The target is a dimethyladenosine transferase from Actinomycetota, possibly just one domain of it. The site is a stretch of strands and loops bordered by helical residues, and the binder is a nanobody. All structures and binding effects here are computed, not measured, and may be mistaken.

Target: MPASQYLQSRRRIVAAGPHEIFELLSDPAMHPVIDGSGTVRASRGAAEKLVLGSTFGMDMRLGVPYRITNRVVEFEQDKLIAWRHFNGHRWRYELEPVAGGTLVTETWDASRLRYKWVLRPLGFTRSTGPNMERTLERLAAHFAPEPR

Starting nanobody: DVQLVESGGGLVQPGGSLRLSCAASGRTSSIYVMGWFRQAPGKAREFVVAINLGGDTIDAVSLEGRFTISRDNAKNTVYLQINSLRPEDTAVYYCASRGPAPIYLVLFPGGYDYWGQGTLVTVSS

The two are predicted to dock like this:
């Protein structure tokens, strides 16, 4: 299977500094606000800022309610944060200062999984790109000025 | 094939704690996902928690985090730590296993191929 199917990225310039964006991403309470998939319902767990090794629970709904535990597995303050959960894939955000704000790269990384082929029947390889685009749109909207 | 042996059940007081164990034998591909279910008298078997080979977990929202699963891959054993036990936690607790799977198969008993015999947990005053 092509590696690009299991490693997908979307990018968007967000009109805010890297620190402001990183603070939002490292606050689990804000994850439901920017979620583009429609499956994240609420954050549960500690209210503390995420650091490497932090765990946080997320209440999910996919027909039925369940709680998934995420773990921060990559971390560089104001530059990079990533977490993984039961499916084993990683959600990674990378922040690069650019003219006009911050270039935010969101990556779904299933390329390191031993059994990544199980993700295909669920449509993750097809749905992830559009969901990431929606998340970046919501993130950008969060920092956009209100039109008037 | 796979054999799953639960242990650690018993009678406890409300507010107490128990640790259940499930020792597994079998191929890694058959015990990749291991989970706990429970069945109270007169009720359907319901999902409690699950863990994969990498240590990632899912649990039932209704259990409010009182149930913690862990896994020792060197011993092919999973553990269920149950804290703040309540009378409604009285049930037969079953260990189950399956190969790699998407989450929706993991949440339901029909998604598992192998089952233990169960261990009874009774919570009474």
């Amino acid at each position: 299977m092509p590696a690009s199917q299991y490693l997908q990225s979307r990018r968007r310039i967000v009109a805010a500094g890297p620190h402001e964006i990183f603070e939002l991403l490292s606050d689990p309470a804000m994850h439901p606000v920017i979620d583009g998939s429609g499956t994240v319902r609420a954050s549960r767990g500690a209210a503390e800022k995420l650091v490497l090794g932090s765990t946080f629970g997320m209440d999910m709904r996919l027909g039925v309610p369940y709680r998934i535990t995420n773990r921060v597995v990559e971390f560089e303050q104001d530059k990079l944060i990533a977490w993984r959960h039961f499916n084993g894939h990683r959600w990674r955000y990378e922040l690069e200062p650019v003219a006009g704000g911050t270039l935010v790269t969101e990556t779904w990384d299933a390329s390191r999984l031993r059994y990544k082929w199980v993700l295909r029947p669920l449509g993750f390889t097809r749905s992830t790109g559009p969901n990431m685009e929606r998340t970046l749109e919501r993130l950008a909207a969060h920092f956009a000025p209100e039109p008037r | 094939d796979v054999q799953l042996v639960e242990s650690g059940g018993g009678l406890v007081q409300p507010g107490g704690s128990l640790r259940l164990s499930c020792a597994a034998s079998g191929r890694t591909s058959s015990i990749y996902v291991m989970g706990w279910f429970r069945q109270a008298p007169g009720k359907a078997r319901e999902f409690v928690v699950a863990i994969n080979l990498g240590g990632d977990t899912i649990d039932a929202v209704s259990l409010e985090g009182r149930f913690t699963i862990s896994r020792d891959n060197a011993k092919n054993t999973v553990y269920l730590q149950i804290n703040s036990l309540r009378p409604e936690d009285t049930a037969v607790y079953y260990c189950a296993s399956r190969g790699p799977a998407p989450i929706y198969l993991v949440l339901f008993p029909g998604g598992y191929d192998y089952w233990g015999q169960g261990t009874l947990v009774t919570v009474s005053s």

Numbering runs sequentially along each chain, not by an antibody scheme. Every change is in the binder, and the starting design is the first running best.

## Mutant 1: CDR1 and CDR2

Binder S29 has no steady contact, while N52 rests on target F86 and hydrogen-bonds to its backbone. What do S29F and N52D do together?

They are predicted to strengthen binding, and both enter the running best. F29 reaches target Y115, and D52 stays on F86 but bonds to the backbone of N87. Binder T57 loses a hydrogen bond to target T69, and I103 leaves N87. Either the aromatic contact or the shifted bond could explain the gain.

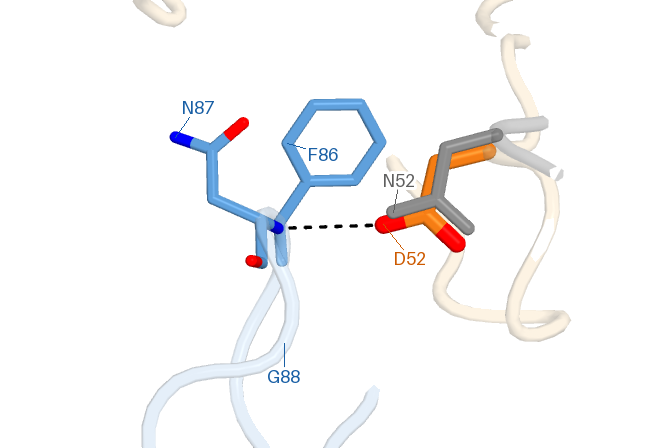
N52D beside target F86, N87 and G88, with the old side chain gray, the new one orange and target residues blue. In every panel, a dashed line is a polar contact in that particular model; some don't hold up in repeat predictions, and the text doesn't count them.

## Mutant 2: two CDR3 positions

Binder P102 lies against target L122, and Y104 grazes L62 and L122. How do P102F and Y104L fare?

The pair is computed to be favorable and is kept. F102 spans target L62, L122 and F124, L104 settles against L62, and binder V61 gains contact with target D59. Larger or better-fitting nonpolar side chains probably bury more of this greasy patch, though the credit cannot be divided.

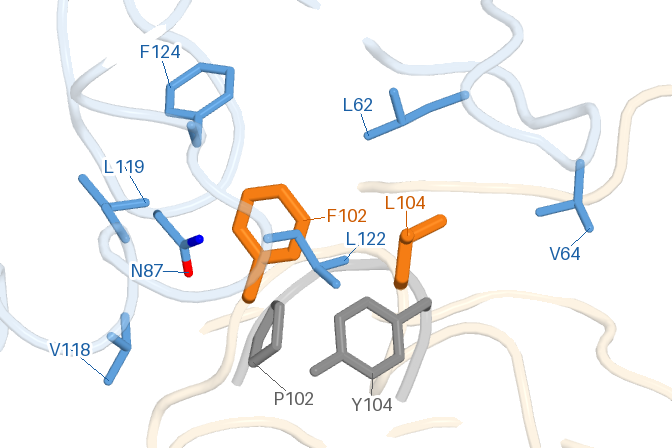
P102F and Y104L with target residues including L62, L122 and F124.

## Mutant 3: leucines in CDR2

Binder D52 touches target F86 and bonds to the N87 backbone. D56 lies along target R84, H85 and F86, forming a salt bridge with R84 and a hydrogen bond to the G88 backbone. What follows from D52L and D56L?

Binding is predicted to weaken sharply, so neither stays. The mutant cannot be placed reliably on the target. Leucine is close to aspartate in size but offers no charge or side-chain hydrogen bond, a likely problem here.

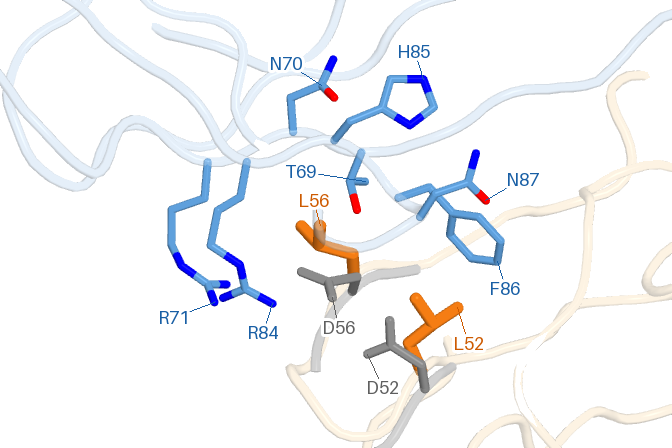
D56L and D52L near target R84, H85, F86 and N87.

## Mutant 4: positions 56 and 103

Binder D56 pairs with target R84, and I103 sits against Y66 and F86. What is the effect of D56G with I103L?

It is computed to be strongly unfavorable, and the running best stands. L103 keeps the same partners, but G56 only brushes T69, R84 and F86. Binder D52 takes up a salt bridge with R84, apparently without compensating. Losing the D56 side chain is the likelier cause, though it is not isolated.

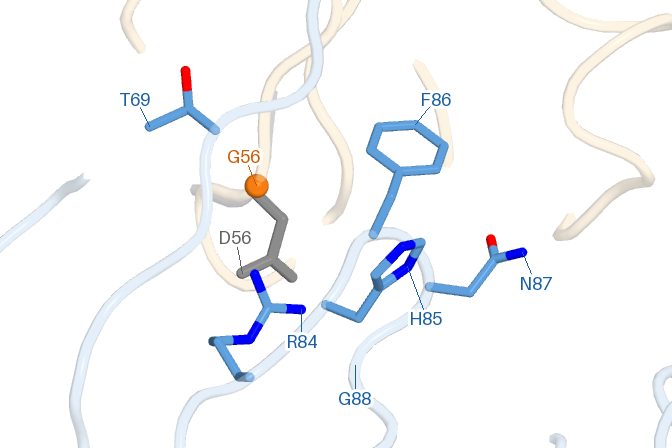
D56G with target T69, R84, F86 and G88.

## Mutant 5: positions 106 and 107

Binder V106 contacts target F86, and L107 contacts Y66. How does the interface respond to V106T and L107V?

The changes are predicted to impair binding greatly and are dropped. Both residues keep their partners, and several contacts shift elsewhere, so the contacts alone do not explain the loss. A polar hydroxyl and a shorter side chain may cover these aromatic rings less well.

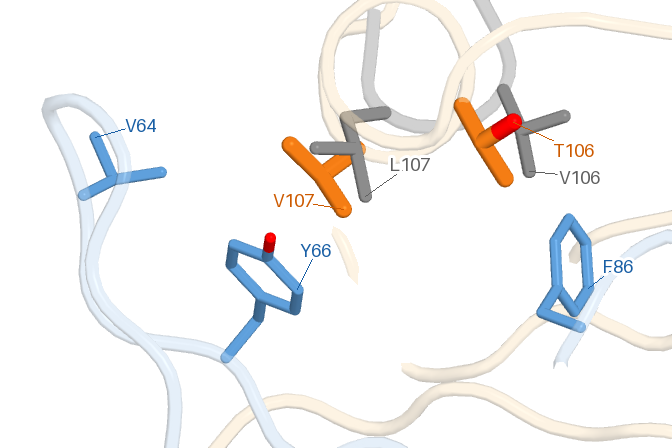
L107V and V106T beside target V64, Y66 and F86.

## Mutant 6: positions 56 and 59

Binder D56 forms its salt bridge with target R84. Binder D59 forms one with R67, and their backbones also hydrogen-bond. What happens with D56A and D59L?

The pair is predicted to weaken binding severely and is discarded. No dependable pose emerges. Both arginines lose their acidic partners, a plausible cause, though the share of each is unknown.

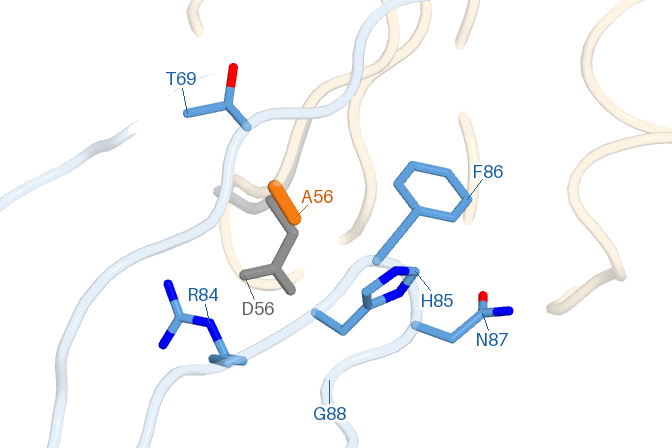
D56A near target R84, H85, F86 and G88.

## Mutant 7: positions 54 and 102

Binder G54 skims target R71 and R84, while F102 covers L62, L122 and F124. What comes of G54F and F102S?

This mutant is computed to be highly unfavorable and is set aside. F54 reaches target N87, G88 and L113, but S102 hardly meets L122, and binder F29 leaves Y115. Uncovering the hydrophobic patch probably costs something, and replacing a flexible glycine may too.

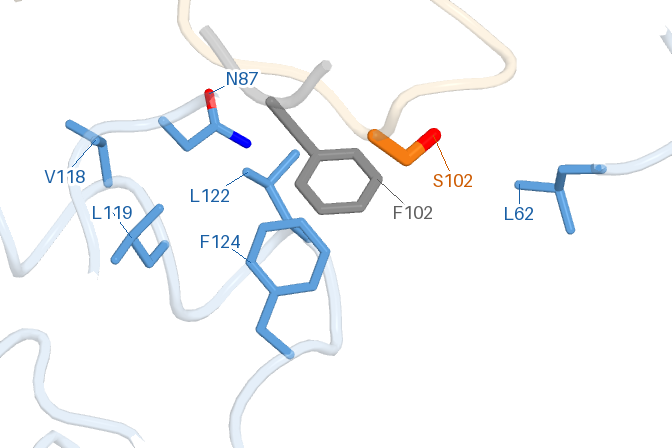
F102S with target residues including L62, L122 and F124.

## Mutant 8: position 58

Binder I58 nestles against target Y66 and F86. Does its isomer, in I58L, behave differently?

This single change is predicted to improve binding and joins the running best. L58 keeps both aromatic partners and adds target I68. Leucine branches farther from the backbone, which seems to suit the shape of this recess.

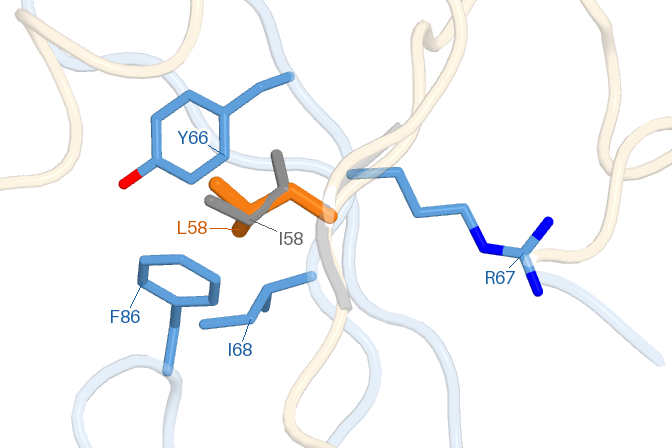
I58L among target Y66, R67, I68 and F86.

## Mutant 9: positions 29, 55 and 57

Binder F29 leans on target Y115, G55 grazes R71, and T57 shares a backbone hydrogen bond with T69. What do F29Y, G55Y and T57V bring?

Predicted binding is essentially unchanged, and the running best stays. Each new residue repeats the old contact. Backbone pairing does not require threonine, and the ring at 55 seems to find little to grip.

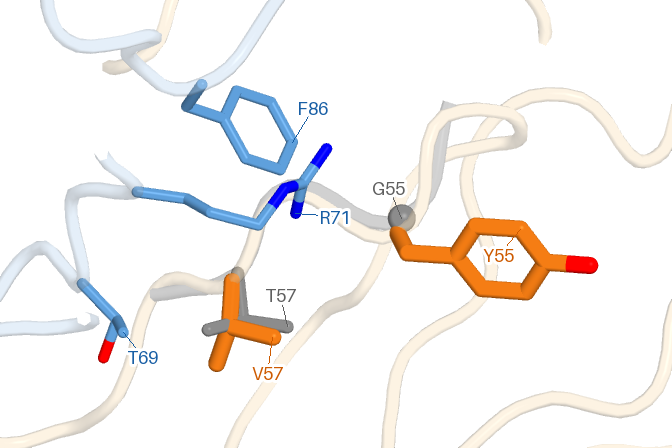
T57V and G55Y near target T69, R71 and F86.

## Mutant 10: position 52

Binder D52 rests on target F86 and bonds to the N87 backbone. What does restoring asparagine, D52N, do?

The reversion is predicted to weaken binding, so D52 remains. N52 bonds to the F86 backbone instead. Binder D56 loses its close fit against target R84 and its bond to G88, and binder A101 loses a backbone hydrogen bond to N87. Aspartate therefore seems to organize the surrounding polar network, and it probably contributed to mutant 1.

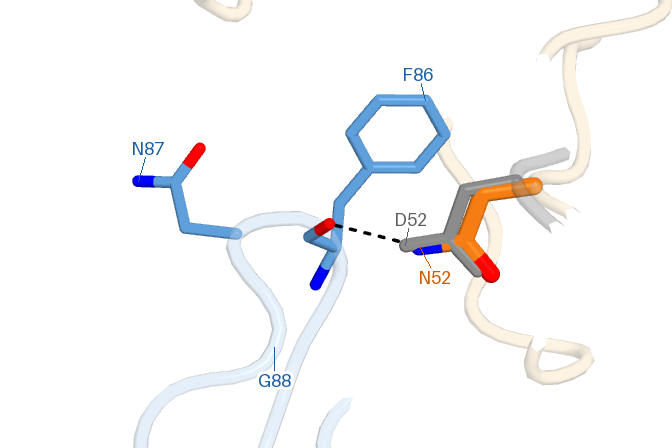
D52N beside target F86, N87 and G88.

## Mutant 11: positions 29 and 52

Binder F29 touches target Y115, and D52 engages F86 and N87. How does F29Y fare alongside D52V?

The combination is computed to be very unfavorable and is not kept. Its placement on the target is uncertain. Since F29Y was tolerated in mutant 9, suspicion falls on valine, which cannot make aspartate's hydrogen bond.

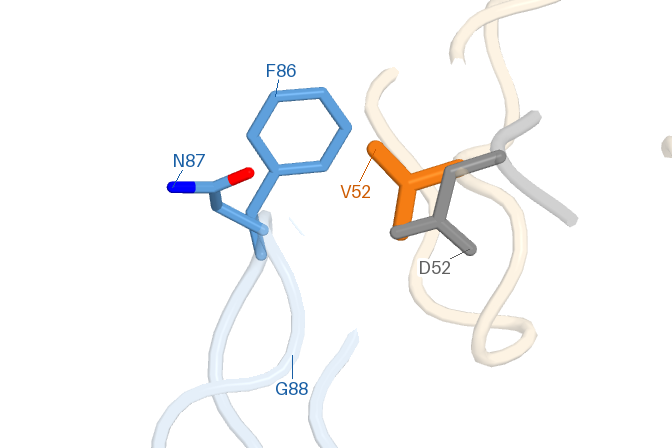
D52V with target F86, N87 and G88.

## Mutant 12: position 100

Binder P100 sits against target Y115. What is the result of P100S?

This one change is predicted to impair binding markedly, and proline stays. S100 makes only glancing contact with target V118. Binder A101 loses its bond to N87, and F102 leaves L62. Proline probably both supplies a nonpolar surface and holds CDR3 in shape for its neighbors.

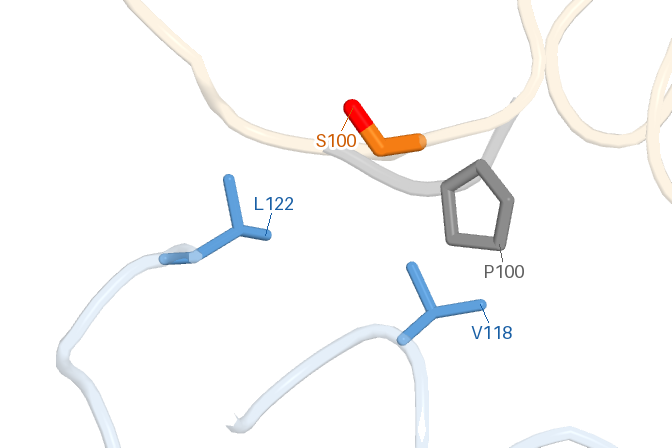
P100S near target V118 and L122, with the old binder laid onto the new pose.

## Mutant 13: positions 56, 59 and 107

Binder D56 and D59 pair with target R84 and R67 respectively, and L107 touches Y66. What do D56L, D59E and L107V do?

Together they are predicted to weaken binding greatly, and none is carried forward. E59 preserves the R67 interactions, and V107 still meets Y66. L56 spreads over target T69, N70, R71 and R84 through F86, but its salt bridge passes to binder D52 and its G88 bond is gone. Binder I103 also leaves F86, and F108 leaves V64. Broader contact may be no substitute for the acid at 56, though L107V, shared with mutant 5, is also suspect.

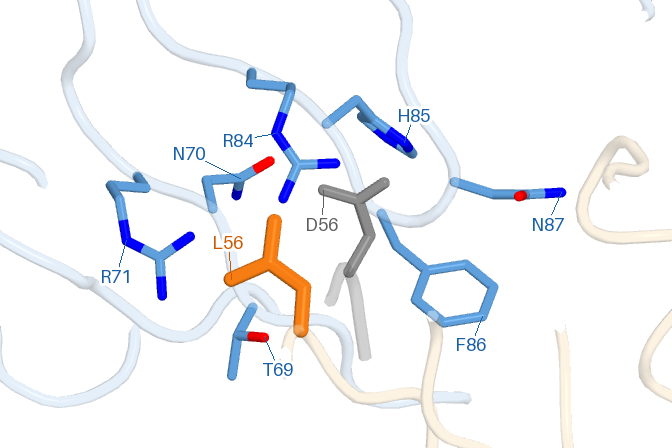
D56L among target T69, N70, R71, R84, H85 and F86.

## Mutant 14: two phenylalanines

Binder L58 touches target Y66, I68 and F86, and L107 also touches Y66. How are L58F and L107F received?

The computed effect is strongly unfavorable, so both leucines stay. The model yields no trustworthy arrangement of the complex. Added rings may overcrowd the space around Y66, but either change could be responsible.

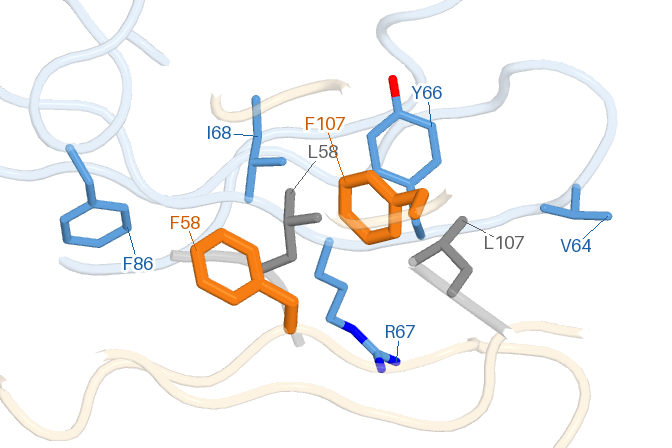
L58F and L107F near target V64, Y66, I68 and F86.

## Mutant 15: position 29

Binder F29 lies on target Y115. What does the reversion F29S do?

It makes little difference to predicted binding, and the running best keeps F29. S29 has no lasting contact, so the ring's contribution appears dispensable here. This points further to N52D as the source of the gain in mutant 1.

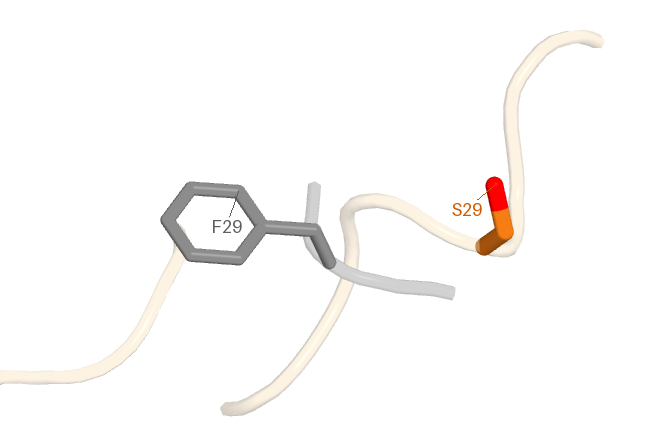
F29S, with the old binder laid onto the new pose and no target residue close enough to draw.

## Mutant 16: positions 51, 57 and 108

Binder I51 just reaches target F86, T57 pairs with the T69 backbone, and F108 rests on V64. What about I51T, T57K and F108R?

The trio is predicted to strengthen binding and becomes part of the running best. T51 still skims F86, K57 keeps the backbone bond, and R108 has no steady partner. These contacts do not explain the gain, and no change can be singled out.

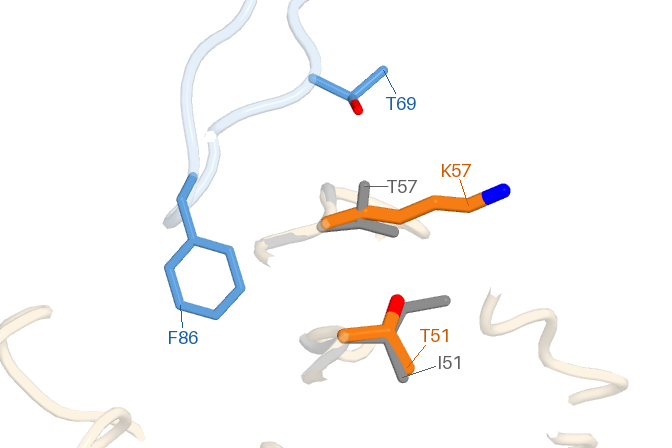
T57K and I51T beside target T69 and F86.

## Mutant 17: position 50

Binder A50 lightly touches target F86. What happens with A50Y?

Binding is predicted to be badly impaired, and alanine stays. The mutant finds no reliable pose. Binder V33, D52, L58 and V106 already surround F86, so there is probably no room for tyrosine.

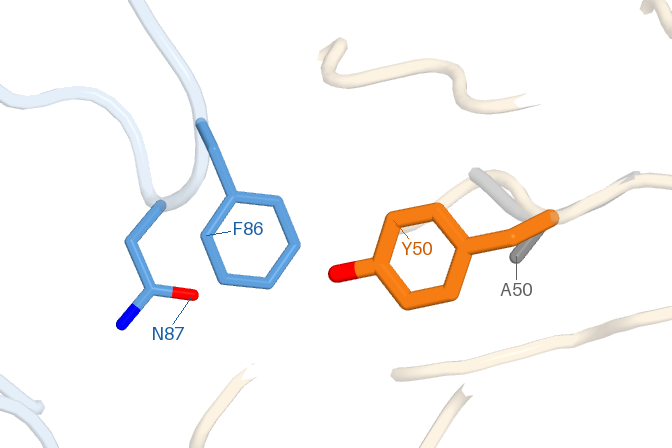
A50Y near target F86 and N87.

## The overall best

Mutant 16 is the best design, carrying S29F, I51T, N52D, T57K, I58L, P102F, Y104L and F108R. It is predicted to bind far better than the start, with a confidently modelled interface.

Final nanobody: DVQLVESGGGLVQPGGSLRLSCAASGRTFSIYVMGWFRQAPGKAREFVVATDLGGDKLDAVSLEGRFTISRDNAKNTVYLQINSLRPEDTAVYYCASRGPAFILLVLRPGGYDYWGQGTLVTVSS

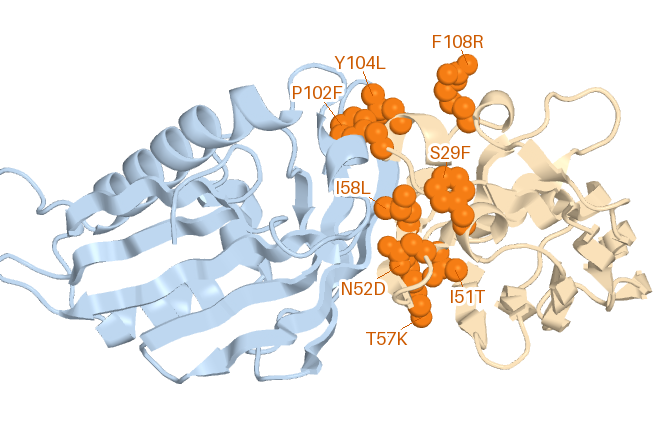
The final complex, with the target pale blue, the binder pale orange and side chains that differ from the start as orange spheres.

## What the target wants

The predictions favor a snug nonpolar cover over target Y66, I68 and F86, supplied by binder V33, L58, I103, V106 and L107. Leucine beats isoleucine at 58, and position 50 should stay small. Mutants that enlarge 58 and 107, or shorten 107, fare poorly, though always with more than one change.

Beside that core, the predictions favor aspartate at binder 52, bonding to the target N87 backbone, and at 56, pairing with R84 and G88. Avoid nonpolar replacements there: every mutant containing one is computed to be much worse. Binder 57 and 59 pair through their backbones with target T69 and R67. Position 57 accepts varied side chains, while the acid at 59 is best retained.

In CDR3, the predictions favor proline at 100 against target Y115, and F102 with L104 over the patch around L62 and F124. Avoid serine at 100, and probably at 102. Binder positions 29, 51, 55 and 108 appear more forgiving, so a visible contact is not always one that matters.